# Editing a nanobody against a halobacterial CBS domain protein

The target is a CBS domain-containing protein from Halobacteria: MMDIFVARLMSSDVRTVSPDTLVENAAQIMLEHDIGSVVVVDEENQLVGILTTTDFVKIVAEQKPKDQTPVSKYMSTNCITASAQDSIEDVAHSMIEHGFHHMPVVNDEEGVIGMITTTDLTAYLSDSSSVSISN

The starting nanobody, numbered sequentially along its chain: QVQLQESGGGLVQAGGSLRLSCAASGYTGTFHEMGWYRQAPGKEREFVAAITSSRVPTYADSVKGRFTISRDNAKNTVYLQMNSLKPEDTAVYYCAAYRDKRLTPDYWGQGTQVTVSS

Modelled complex:
Amino acid sequence: MMDIFVARLMSSDVRTVSPDTLVENAAQIMLEHDIGSVVVVDEENQLVGILTTTDFVKIVAEQKPKDQTPVSKYMSTNCITASAQDSIEDVAHSMIEHGFHHMPVVNDEEGVIGMITTTDLTAYLSDSSSVSISN
Amino acid sequence: QVQLQESGGGLVQAGGSLRLSCAASGYTGTFHEMGWYRQAPGKEREFVAAITSSRVPTYADSVKGRFTISRDNAKNTVYLQMNSLKPEDTAVYYCAAYRDKRLTPDYWGQGTQVTVSS
Repeated sequence: MMDIFVARLMSSDVRTVSPDTLVENAAQIMLEHDIGSVVVVDEENQLVGILTTTDFVKIVAEQKPKDQTPVSKYMSTNCITASAQDSIEDVAHSMIEHGFHHMPVVNDEEGVIGMITTTDLTAYLSDSSSVSISN
Repeated sequence: QVQLQESGGGLVQAGGSLRLSCAASGYTGTFHEMGWYRQAPGKEREFVAAITSSRVPTYADSVKGRFTISRDNAKNTVYLQMNSLKPEDTAVYYCAAYRDKRLTPDYWGQGTQVTVSS
């Protein structure tokens, strides 16, 4: 039985924004850091929502002014979260079951402490190159 | 050459405490994760605890609440405070280190014996 925990694969350098941040600025952060999502937090670093590159398809389609539209208007508030102590197997099942690709990692004391994504799980499979090496 | 050196093992009575240390040498960066595994006679090596460079700890269920892991990133050193020790904690404890997000450790220590007598 494999006990690989979320803490091992998560990105601890998570980019957060406030709900009032404009979608234009969130897009700039995503481009500058080559990331597919930003986490929206309150003043206490507690999760409020998540904004992903997919949300920008809707923003563009609805022709909203990107320099006047806060992330709170388009962010997903129905977030499934993970704990650092969760197994990556359970996280993968949760992503499949709920059909999403980004899970904020949270704890009660600190709020948002990281992010785990399908990209992180794919990198894990690439790191499993020990399987390929052992051919 | 990267080397991991454990210290702090020994003999202790049940209910007692020990503090393990593991210092890494020969590595110029900060390890993504450092931690501890243990192996009792006749058993497979099992995970005990690990801590990321951001100081996020994880624990095996069998040690939660009794063991505390910590690290000093500047010294590439990881510590395991083991309280309320039980005879079933008797094992060789191995330090492990990960350079980045990996399934298995890149480096292992040689192990330190912990023996808990009743």

All structures and outcomes here are predictions rather than measurements, and real binding may differ.

## CDR3 near target Arg8 and Asp120, CDR2 near target Phe5

Problem: The template, meaning the best design so far, is initially the starting nanobody. A colleague thinks its K101R mutant binds more poorly. Do you agree?

Solution: No, it is predicted to bind more strongly and becomes the template. In CDR3, both side chains form a salt bridge with target Asp120 and a hydrogen bond to the Leu9 backbone. Arginine trades a hydrogen bond to target Ser11 for packing against Met10 and Ser11, so its broader charged tip may fit better.

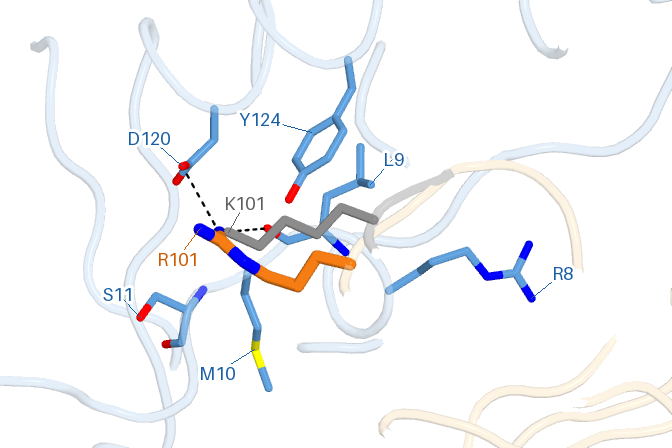
K101R near target Leu9, Met10, Ser11 and Asp120, with the old side chain gray, the new one orange and target residues blue. Each close-up shows one of several predicted models, with close polar atoms joined by dashes; only those that persist from model to model count as bonds in the text.

Problem: Does T58V, in CDR2, favor binding or disfavor it?

Solution: It disfavors predicted binding and is dropped. Valine keeps threonine's packing against target Phe5 and Gln85 and adds Ala84. These contacts do not explain the loss, though threonine's hydroxyl may suit the polar surroundings of Gln85.

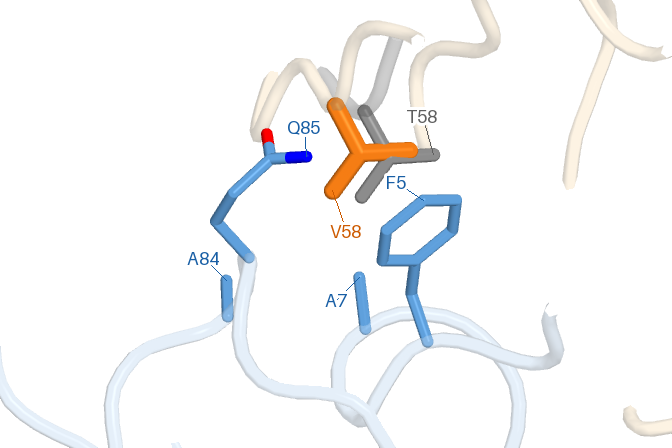
T58V beside target Phe5, Ala84 and Gln85.

Problem: Is the CDR3 mutant Y98F with T104Y worth synthesizing for tighter binding?

Solution: Likely so: predicted binding improves, and both edits join the template. Binder Phe98 still rests against target Arg8 but lacks tyrosine's hydrogen bond, while position 104 makes no lasting contact before or after. The contacts leave the gain unexplained, and neither edit can be credited alone.

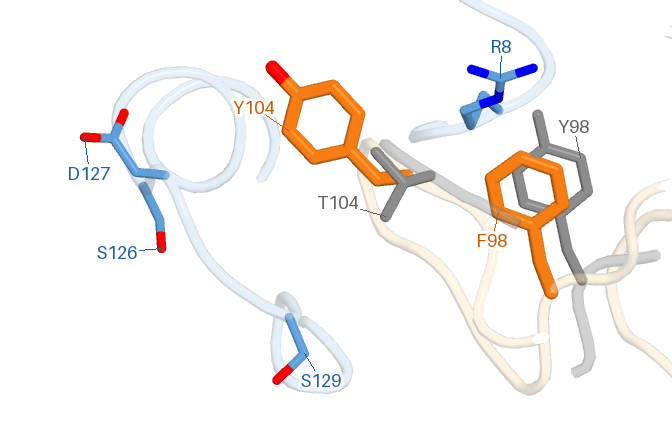
Y98F and T104Y with target Arg8 and Asp127.

Problem: How does R101L stack up against the template?

Solution: Far behind in predicted binding, so arginine stays. Leucine lies against target Arg8 and Leu9 but cannot form the Asp120 salt bridge or the template's hydrogen bonds to the Leu9 and Ile133 backbones. The nanobody shifts, and its framework Tyr37 loses a hydrogen bond to target Arg8. Positive charge at 101 probably anchors the loop.

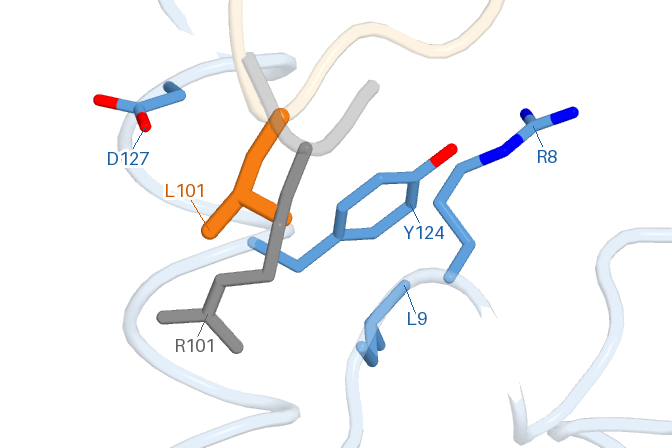
R101L near target Arg8 and Leu9, with the old binder laid onto the new pose.

## Across the three binding loops

Problem: Does the T30I mutant hold the target more tightly?

Solution: Seemingly not; its modelled grip stays similar, and the template is unchanged. Neither side chain at this CDR1 position steadily touches the target, so the added hydrophobic surface presumably finds no partner.

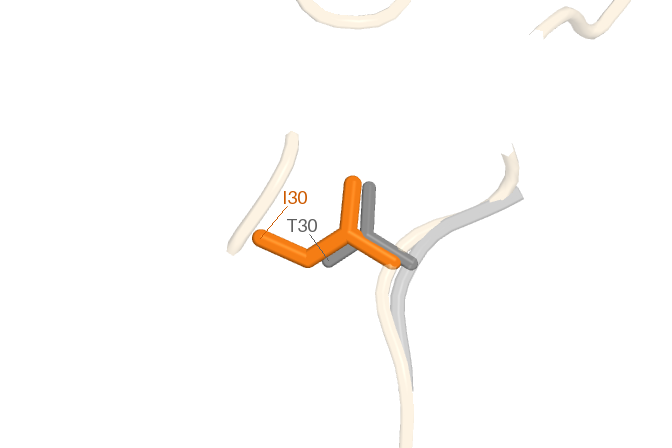
T30I, with no target residue close enough to draw.

Problem: Your colleague expects T58L to weaken binding. Does the prediction agree?

Solution: Yes, by a wide margin, so threonine stays. Leucine reaches target Ala7 and Ala84 as well as Phe5 and Gln85, but binder Tyr37, Val56 and Lys64 lose their respective contacts with target Arg8, Met10 and Gln85. Extra bulk here may pry the surrounding interface apart.

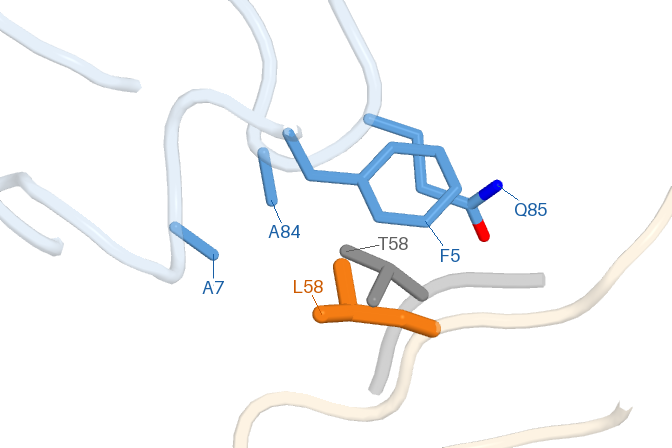
T58L among target Phe5, Ala7, Ala84 and Gln85.

Problem: Does F98Q help binding or hinder it?

Solution: Neither, by prediction, and the template keeps Phe98. Glutamine lies against target Arg8 as phenylalanine does, suggesting that this contact does not require an aromatic ring.

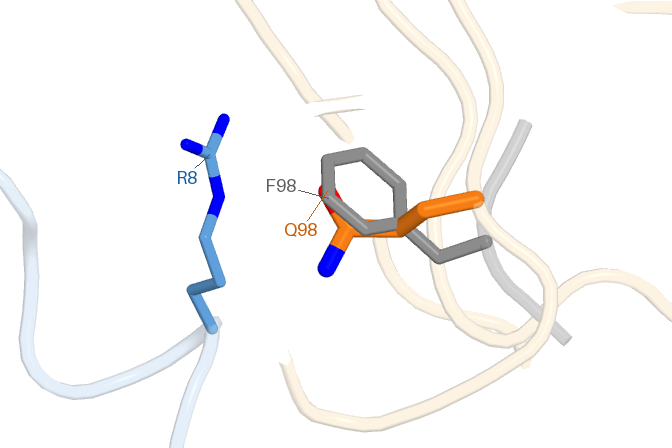
F98Q beside target Arg8.

Problem: Would you synthesize R101K with R102S in pursuit of tighter binding?

Solution: No, it is expected to bind worse, and neither edit is kept. Lys101 retains the salt bridge to target Asp120 and hydrogen-bonds to Ser11, but no longer reaches Ile133. Binder Arg102 leans on target Ser130, whereas serine only grazes Arg8 and Leu9. The loss fits the earlier preference for Arg101, although either edit could contribute.

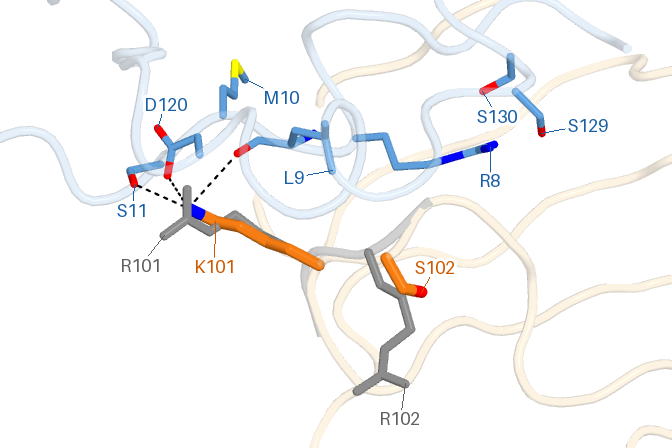
R101K and R102S with target Leu9, Ser11, Asp120 and Ser130.

Problem: How does the CDR2 mutant P57H with T58H compare with the template?

Solution: It falls far behind in predicted binding and is discarded. In the template, Pro57 brushes target Gln85 and Thr58 sits against Phe5 and Gln85. The mutant cannot be placed reliably, so its contacts are unknown. Crowding at 58 would fit the leucine result, but losing proline could also loosen the loop.

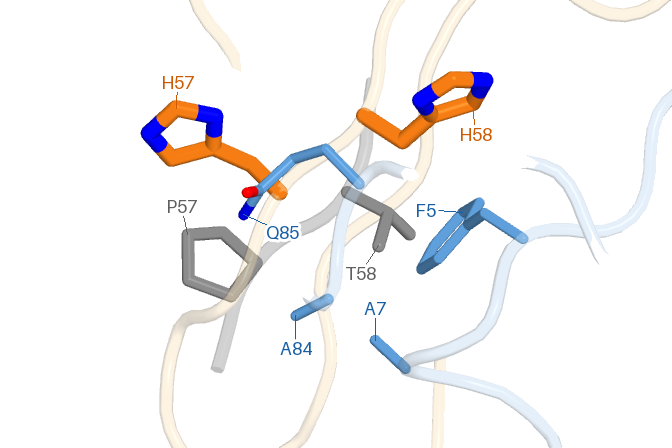
P57H and T58H with target Phe5, Ala84 and Gln85.

## Around the target's C-terminal stretch and Ser12

Problem: Does combining P57S, D100E and R102H tighten the nanobody's hold?

Solution: Seemingly not; its computed grip loosens, and the template stands. Ser57, like proline, only skims target Gln85. Glu100 keeps aspartate's charge but loses its hydrogen bond to target Ser132, and His102 gives up target Ser130 for glancing contact with Arg8 and Leu9. Releasing the target's tail may matter, but no edit is tested alone.

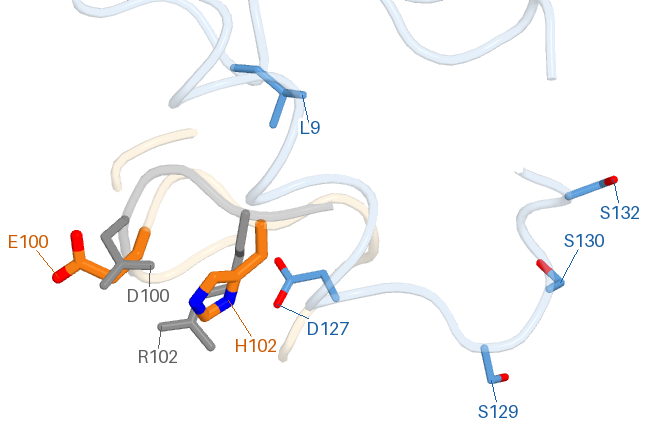
D100E and R102H with target Leu9, Ser130 and Ser132.

Problem: Is your colleague right that D100Y with L103F binds more poorly than the template?

Solution: Yes, far more poorly by prediction, so both are dropped. Tyr100 loses the hydrogen bond to target Ser132. Binder Leu103 touches target Leu9 and Tyr124, whereas phenylalanine meets Ile4, Tyr124 and Ser128, and its backbone hydrogen bond switches from target Arg8 to Asp127. The ring may displace CDR3, though the edits' effects cannot be separated.

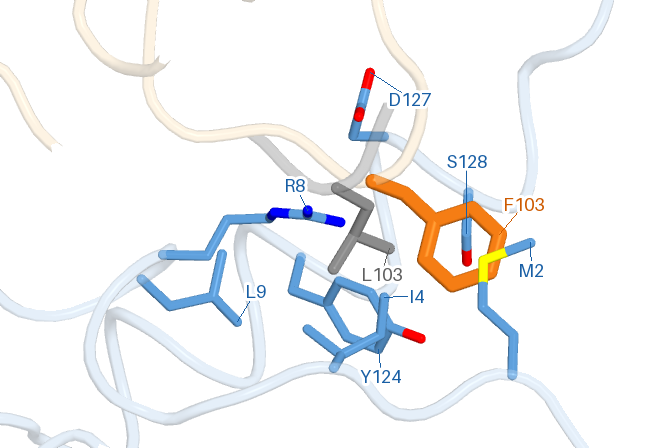
L103F among target Ile4, Arg8, Tyr124 and Asp127.

Problem: Is S54G, in CDR2, favorable or unfavorable?

Solution: Neither, it seems: predicted binding is about level, and serine stays. Its faint contact with target Ser12 disappears with glycine, so that contact probably contributes little.

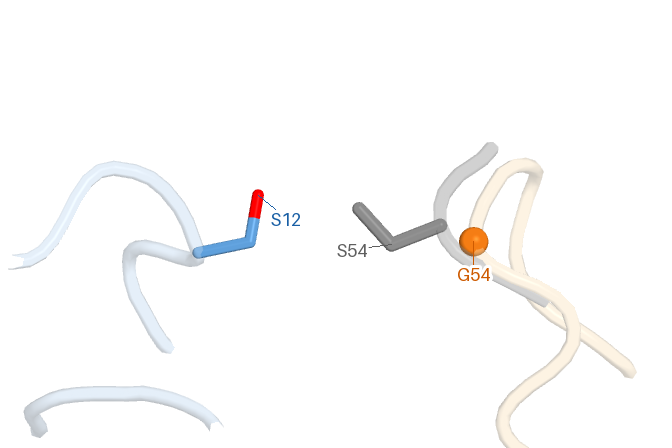
S54G beside target Ser12.

## Along the target helices bearing Arg8 and Tyr124

Problem: If tighter binding is the goal, is the mutant with H32R, R55G and L103I worth making?

Solution: Likely yes; predicted binding improves, and all three enter the template. In CDR1, His32 hydrogen-bonds to the backbone of target Arg8, while the longer arginine reaches those of Ala7 and Met10. Ile103 keeps its backbone bond to target Arg8 and its packing on Tyr124, exchanging Leu9 for Ile4 and Asp127. Binder Tyr104 also gains contact with Asp127, while position 55 has no steady partner either way. The new contacts plausibly help, but the credit belongs to the set.

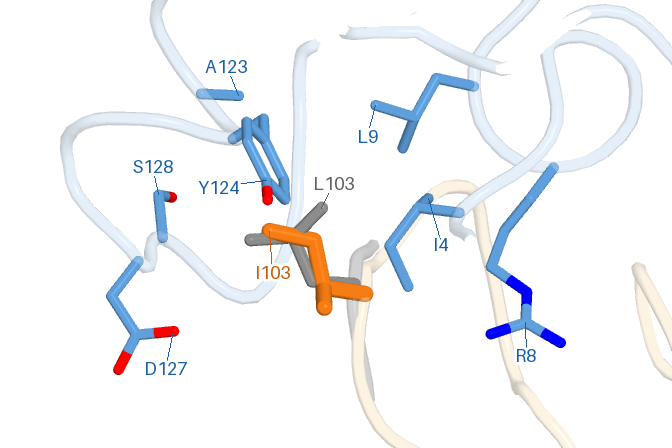
L103I among target Ile4, Arg8, Tyr124 and Asp127.

Problem: Where does F98I with R101W stand against the template?

Solution: Far behind in the prediction, and neither is kept. Ile98 still contacts target Arg8, but Trp101 merely grazes Asp127, giving up the Asp120 salt bridge and the hold on Leu9 through Ser11. Binder Arg32, Glu33 and Tyr104 also lose or change contacts. Given R101L, the missing arginine is the likelier cause.

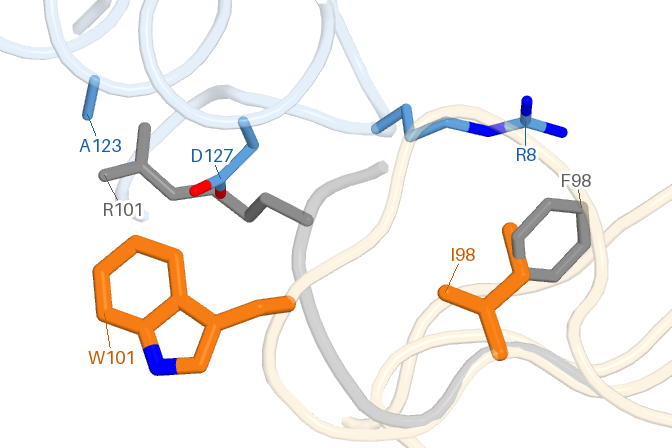
F98I and R101W near target Arg8 and Asp127, with the old binder laid onto the new pose.

Problem: Does the mutant with P57N, R102T and Y104F grip more tightly?

Solution: Seemingly not; its predicted grip loosens, and the template stays. Positions 57 and 102 make at most marginal contact before and after. Tyr104 rests against target Met2 and Asp127, but phenylalanine holds neither, and binder Lys64 leaves target Gln85. The tyrosine hydroxyl may help seat the ring, although this mutant does not isolate it.

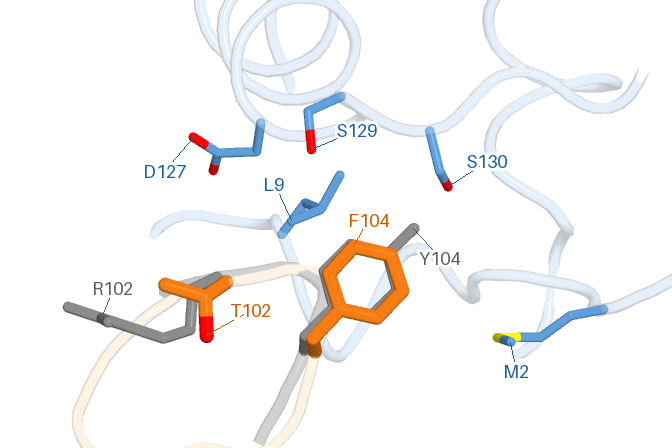
R102T and Y104F with target Met2, Leu9 and Asp127.

## The whole interface

The best design carries H32R, R55G, Y98F, K101R, L103I and T104Y. It is predicted to bind far better than the start, with moderate confidence in the modelled interface.

Its sequence: QVQLQESGGGLVQAGGSLRLSCAASGYTGTFREMGWYRQAPGKEREFVAAITSSGVPTYADSVKGRFTISRDNAKNTVYLQMNSLKPEDTAVYYCAAFRDRRIYPDYWGQGTQVTVSS

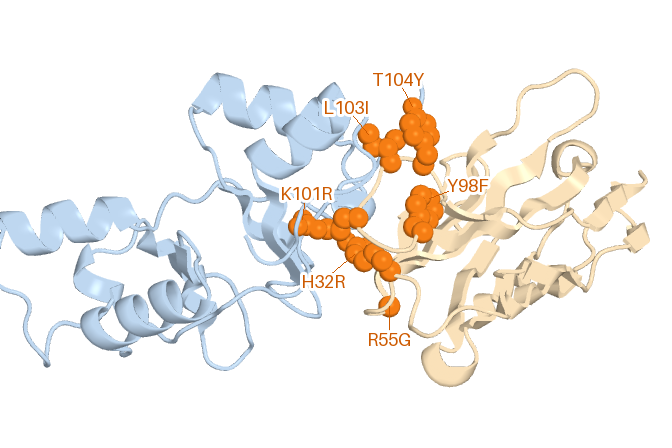
The final complex, with the target pale blue, the binder pale orange and side chains that differ from the start as orange spheres.

The predictions favor arginine at binder position 101, pairing with target Asp120 and bonding to the Leu9 backbone, and small, polar threonine at 58, against target Phe5 and Gln85. Target Arg8 is held by binder Glu33, Tyr37, the backbone of 103 and residue 98, where phenylalanine and glutamine serve about equally. Binder Arg32, Ile103 and Tyr104 add hydrogen bonds and packing, though each is supported only in combination.

The predictions argue against hydrophobic replacements at 101 and against greasier or bulkier residues at 58. Mutants altering binder Pro57, Asp100 or Arg102 all fare worse, but always carry other edits too. The peripheral edits at 30 and 54 bring no expected gain.